The target is a PWI domain-containing protein from sordariomyceta.

Target sequence: MASSVDAKLLKSTKFPPEFNKKVDMQKVNAEVMKKWIAGKISEILGNDDDVVIELCFNLIEGARFPDIKTMQIQLTGFLDKDTAAFCKELWSLCLSAQSNPQGVPKELLEAKKLELIQEKVCSTLTLNVLPLTVT

Starting minibinder sequence: SREMERLLDGLEAELDRLEKAVEGMPGLEAMVAFLKQFAEQIKAEIRSLRKAPPGPESRKRLLKVAQNVKLLRRLIKLAQRKRAEAEREAANQ

All structures and binding changes here come from computer predictions of the interface, not from measurements.

## Variant 1: L71Y

Leu71, on the binder's third helix, rests against the target's Glu54 and Asn58. Replacing it with tyrosine is predicted to diminish binding sharply relative to the starting design. The binder can no longer be placed reliably on the target, so there are no new contacts to interpret. The larger ring or its hydroxyl may be hard to accommodate.

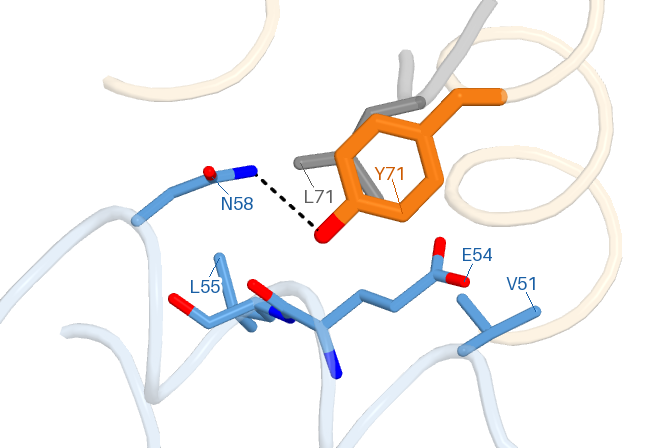
L71Y beside target Val51, Glu54, Leu55 and Asn58, with the old side chain in gray, the new one in orange and target residues in blue. In every panel, a dashed line is a polar contact in that particular model; the text goes by what most predictions agree on, which may be fewer bonds.

## Variant 2: K82M

Methionine replaces the binder's Lys82, a helix 3 residue that forms a salt bridge with target Asp80 and a hydrogen bond to the backbone of target Gly77. Predicted binding is about the same, and the starting design stays. Met82 only grazes the target's Gly77 and Phe78, which suggests that the lysine's polar contacts add little overall.

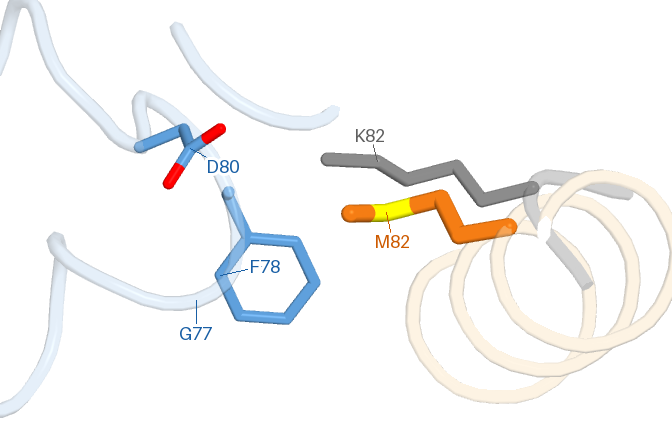
K82M with target Gly77, Phe78 and Asp80.

## Variant 3: F34R

Phe34, on binder helix 2, lies against the target's Leu55, Gln74 and Phe78. Arginine in its place is predicted to diminish binding greatly. Arg34 keeps only the contact with Gln74. Both hydrophobic partners are lost, probably because a flexible, charged side chain is a poor substitute for a ring on this nonpolar patch.

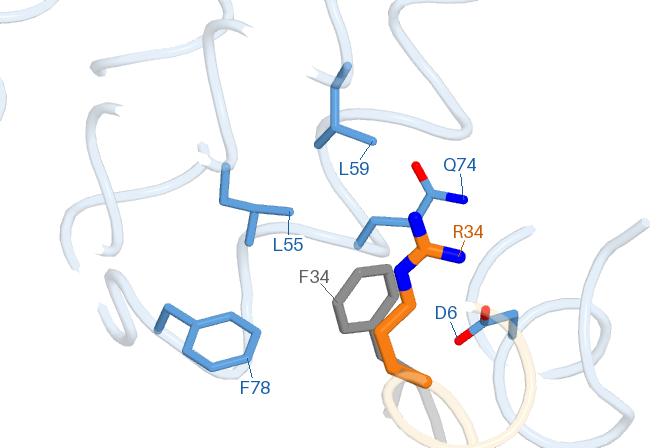
F34R among target residues including Leu55, Gln74 and Phe78.

## Variant 4: L75F

This variant puts phenylalanine on binder helix 3 in place of Leu75, which touches target Val51, Leu55 and Phe78. Modelled binding falls steeply, and the arrangement of the complex becomes uncertain. Since the side chain remains hydrophobic, the likely problem is the bulk and rigidity of the ring.

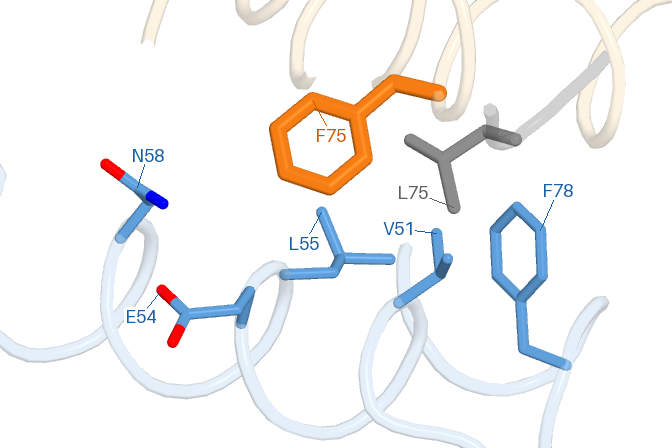
L75F and nearby target residues, including Val51, Leu55 and Phe78.

## Variant 5: L71V

The binder's Leu71, next to target Glu54 and Asn58, is shortened to valine. The change is predicted to diminish binding severely, and no dependable binding arrangement emerges. Valine branches close to the backbone, so it may fail to reach the target helix while also supporting the binder's own helix less well.

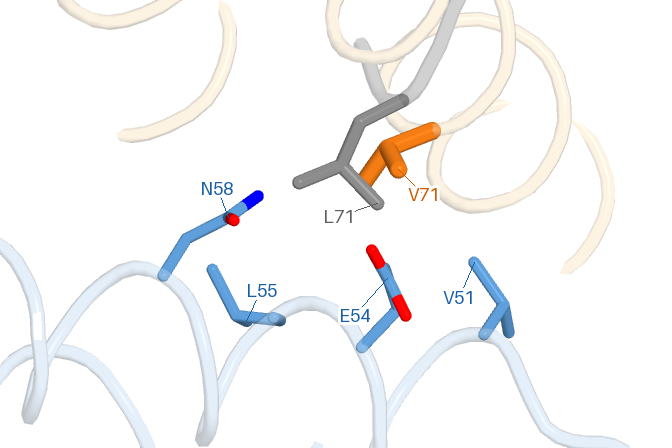
L71V opposite target Val51, Glu54, Leu55 and Asn58.

## Variant 6: L71F

Phenylalanine now takes the place of binder Leu71 beside target Glu54 and Asn58. Computed binding is essentially unchanged, so leucine is retained.

The ring meets the target's Val51, Glu54 and Leu55. Elsewhere, binder Gln41 gains a contact with target Met1, and binder Lys82 with target Phe78. A ring evidently can fit here, which points to the hydroxyl as tyrosine's likely problem.

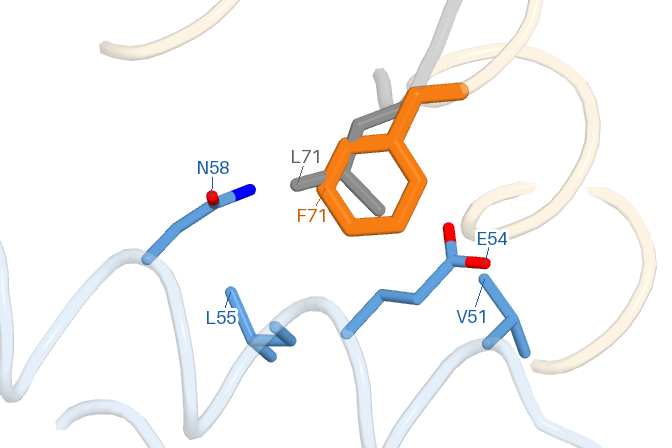
L71F with target Val51, Glu54, Leu55 and Asn58.

## Variant 7: L71H

Histidine brings a smaller, polar ring to binder position 71, where leucine contacts target Glu54 and Asn58. The predicted result is a large loss of binding, with no trustworthy placement of the binder. Taken with the other substitutions, this suggests a preference for a nonpolar side chain with at least leucine's reach.

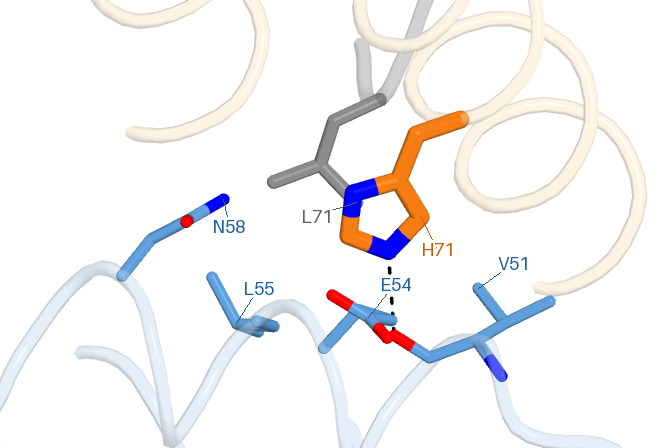
L71H near target Val51, Glu54, Leu55 and Asn58.

## Variant 8: L8A

Leu8, on binder helix 1, has no persistent contact with the target. Trimming it to alanine leaves predicted binding about where it was, and the change is not kept. Ala8 makes no steady contact either, consistent with a position outside the interface.

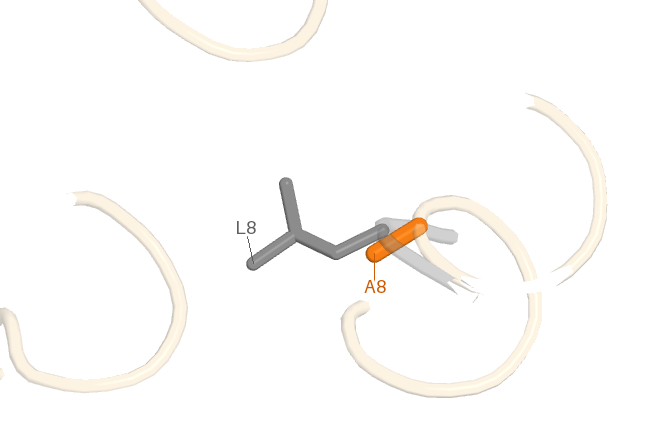
L8A on the binder, with no target residue close enough to draw.

## Variant 9: R74P

Arg74, on binder helix 3, forms salt bridges with target Asp50 and Glu54 and leans on target Val51. Proline here is predicted to diminish binding.

Pro74 retains only the Val51 contact. The bridge from binder Arg81 to target Asp49 also disappears, although binder Leu71 now reaches Val51. Proline lacks the backbone NH used in helical hydrogen bonds, so it may distort the helix as well as remove a charge.

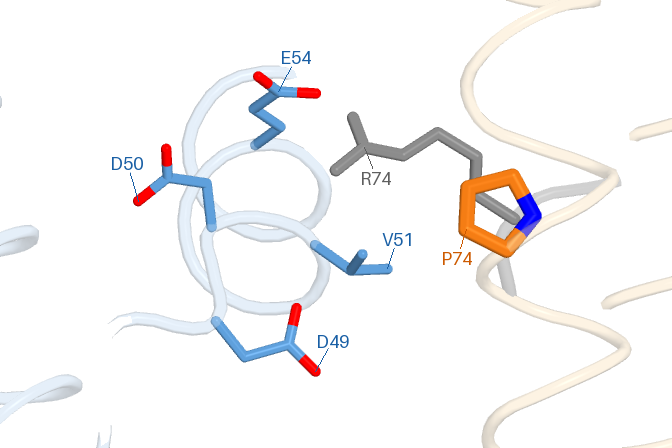
R74P with target Asp49, Asp50, Val51 and Glu54.

## Variant 10: A33R

Ala33, on binder helix 2, touches Val5 near the target's N terminus. Changing it to arginine is predicted to boost binding strongly, and this variant becomes the best design so far.

Arg33 has the same partner, Val5, so the contacts alone do not explain the gain. Its longer chain may cover the valine more fully, and its positive charge may suit the neighbouring target Asp6. A33R is carried forward.

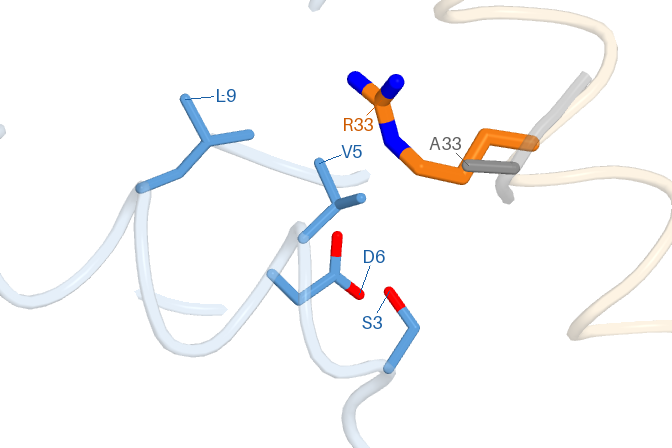
A33R beside target Ser3, Val5, Asp6 and Leu9.

## Variant 11: L75Y

In the design carrying A33R, tyrosine replaces binder Leu75 amid the target's Val51, Leu55 and Phe78. Binding is predicted to diminish drastically, and the complex cannot be modelled with confidence. As with phenylalanine at this position, an aromatic ring probably crowds the site.

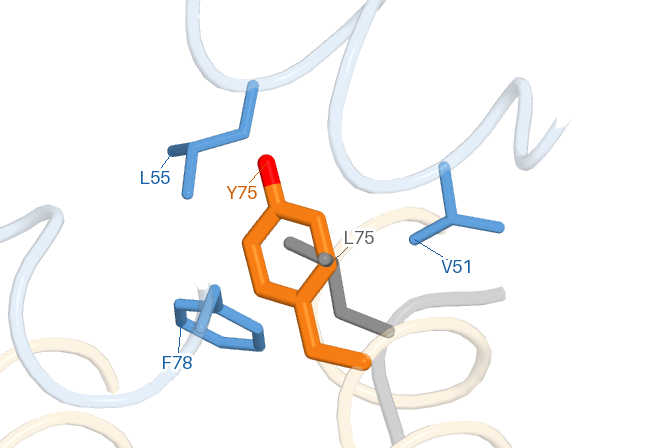
L75Y facing target Val51, Leu55 and Phe78.

## Variant 12: L75I

Binder Leu75, in contact with the same three target residues, becomes its isomer isoleucine. Predicted binding is level with the best design so far, which keeps leucine.

Ile75 still reaches target Val51, Leu55 and Phe78, though binder Met31 loses touch with target Gly77 and binder Leu78 with target Phe78. The site appears to accept different branching if the side chain stays aliphatic and similar in size.

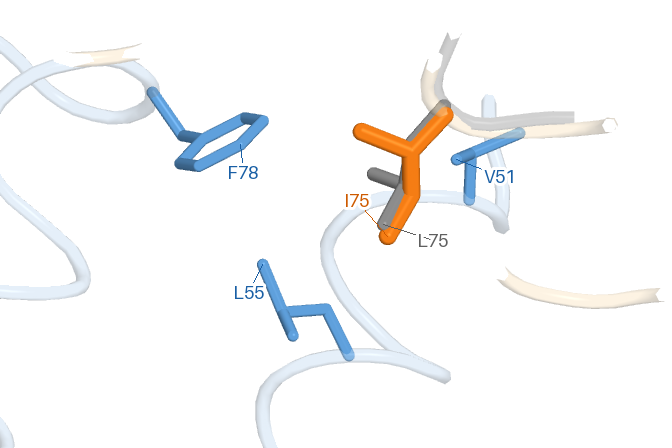
L75I with target Val51, Leu55 and Phe78.

## Variant 13: R74K

Lysine preserves the positive charge of binder Arg74, which pairs with target Asp50 and Glu54 and touches Val51. No appreciable change in binding is predicted, and arginine stays. Lys74 holds on to the Val51 contact and the Glu54 bridge, so the bridge to Asp50 seems dispensable.

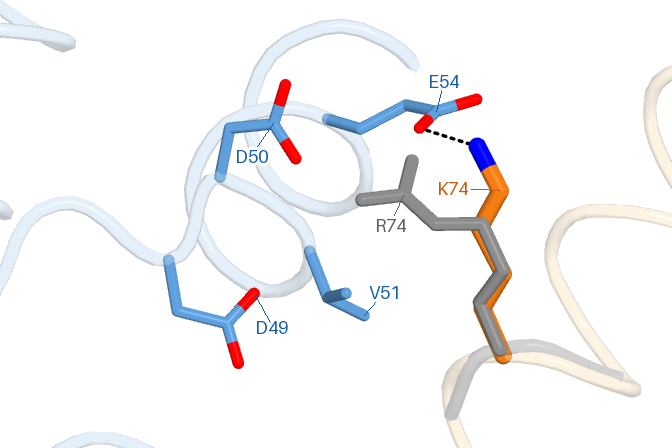
R74K near target Asp49, Asp50, Val51 and Glu54.

## Variant 14: Q41S

In the best design so far, Gln41 on binder helix 2 lies against target Met1. Shortening it to serine has little effect on computed binding and is not carried forward. Ser41 has no lasting target contact, which implies that touching the very end of the target chain is worth little.

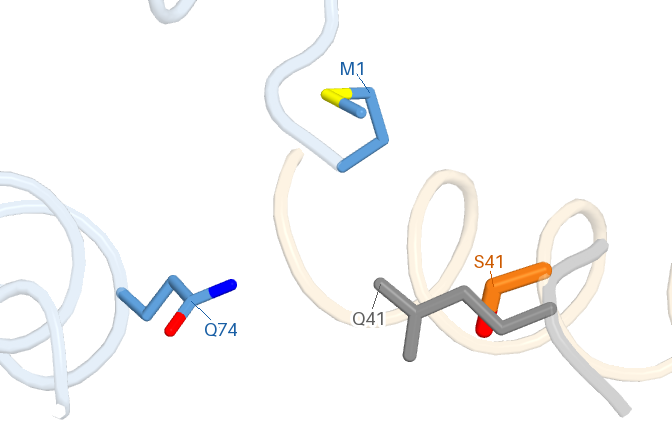
Q41S with target Met1 and Gln74.

## Variant 15: R74N

Neutral asparagine replaces binder Arg74, the salt-bridge partner of target Asp50 and Glu54. Modelled binding holds roughly steady, and the best design so far is unchanged.

Asn74 touches target Val51 but forms neither bridge. Proline keeps that same lone contact, so its predicted cost more plausibly comes from disturbing the helix than from losing the charge, although it is tested without A33R.

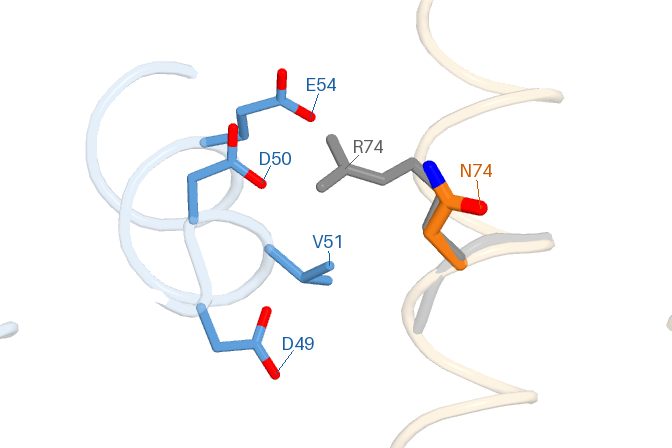
R74N alongside target Asp49, Asp50, Val51 and Glu54.

## Variant 16: Q37D

Gln37, on binder helix 2, forms a hydrogen bond with target Asp6. With aspartate here, binding is predicted to stay much the same, so glutamine remains. Asp37 bonds to target Ser3 instead and brings its negative charge close to that of Asp6. The new hydrogen bond may offset the lost one, with water perhaps softening the repulsion.

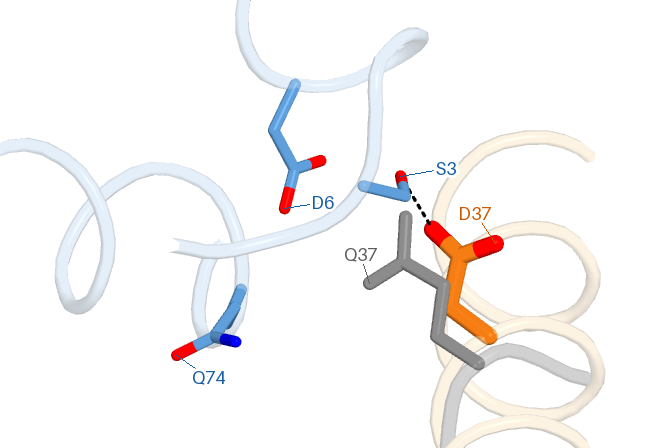
Q37D with target Ser3, Asp6 and Gln74.

## Variant 17: L11Y

Leu11, on binder helix 1, makes no stable contact with the target. Tyrosine at this position is predicted to boost binding, and L11Y joins A33R in the best design so far. Tyr11 has no consistent target partner either, so the contacts do not account for the gain. One possibility is that it alters how helix 1 supports the two helices that face the target.

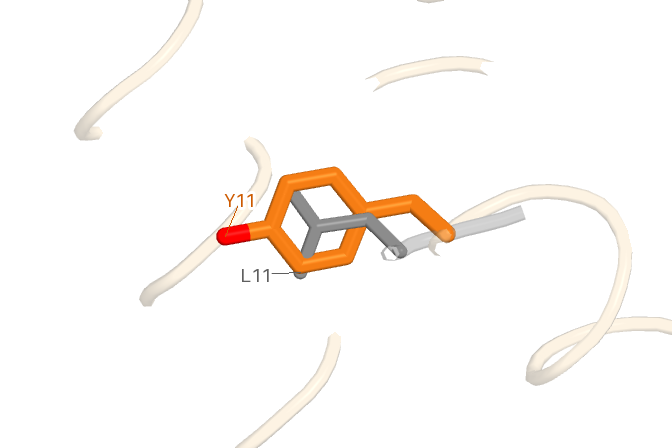
L11Y on the binder, with no target residue near enough to show.

## Variant 18: L71H

With A33R and L11Y in place, histidine again replaces binder Leu71, which still sits against target Glu54 and Asn58. The change is predicted to diminish binding and is dropped, though the loss is smaller than in the starting design.

His71 forms hydrogen bonds with target Asn58 and the backbone of Val51, and it touches Glu54 and Leu55. Meanwhile, binder Asn68 loses its hydrogen bond to Asn58, and binder Leu75 loses contact with Leu55. The new bonds probably fail to repay the cost of burying a polar ring and displacing these neighbouring contacts.

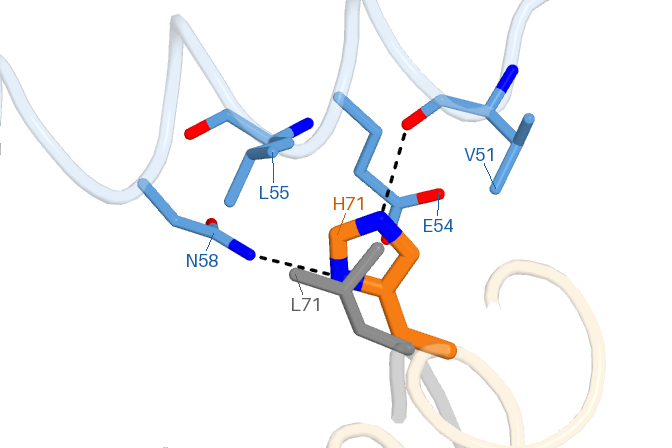
L71H beside target Val51, Glu54, Leu55 and Asn58.

## The best design and what the target wants

The highest-ranked design carries L11Y and A33R. It is predicted to bind far better than the starting design, and its interface is modelled with confidence.

Final sequence: SREMERLLDGYEAELDRLEKAVEGMPGLEAMVRFLKQFAEQIKAEIRSLRKAPPGPESRKRLLKVAQNVKLLRRLIKLAQRKRAEAEREAANQ

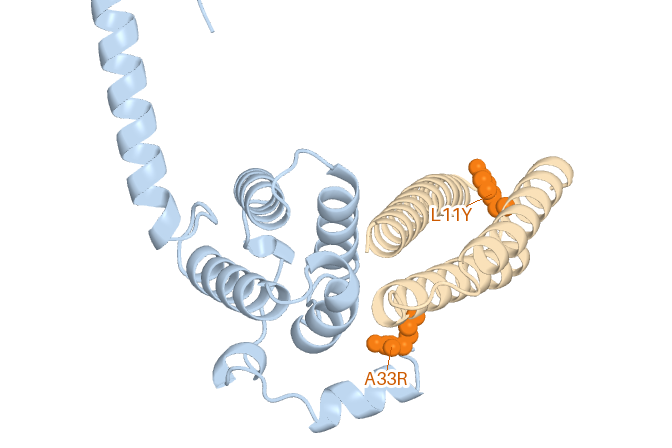
The whole final complex, with the target in pale blue, the binder in pale orange and the changed side chains, Tyr11 and Arg33, as orange spheres.

The predictions favor a binder that covers the target's hydrophobic patch of Val51, Leu55 and Phe78 with well-fitted nonpolar side chains. Binder Phe34 and Leu75 appear central, with Met31 and Leu78 also touching the patch. Position 34 does far better with phenylalanine than with arginine, and position 75 suits leucine or isoleucine. Beside them, position 71 favors leucine or phenylalanine against the target helix that bears Glu54 and Asn58.

Around this core, the predictions strongly favor arginine over alanine at binder position 33. In the final complex it both touches target Val5 and forms a salt bridge with Asp6. Tyrosine is favored at binder position 11, apparently through an indirect effect. Binder positions 37, 41, 74 and 82 are more forgiving, as each can give up contacts at little predicted cost. Binder Asn68 and Arg81 pair with target Asn58 and Asp49 respectively, but neither is tested directly.

The binder changes to avoid, by these predictions, are arginine at 34, aromatic rings at 75, valine or a polar ring at 71, and proline within the helix at 74.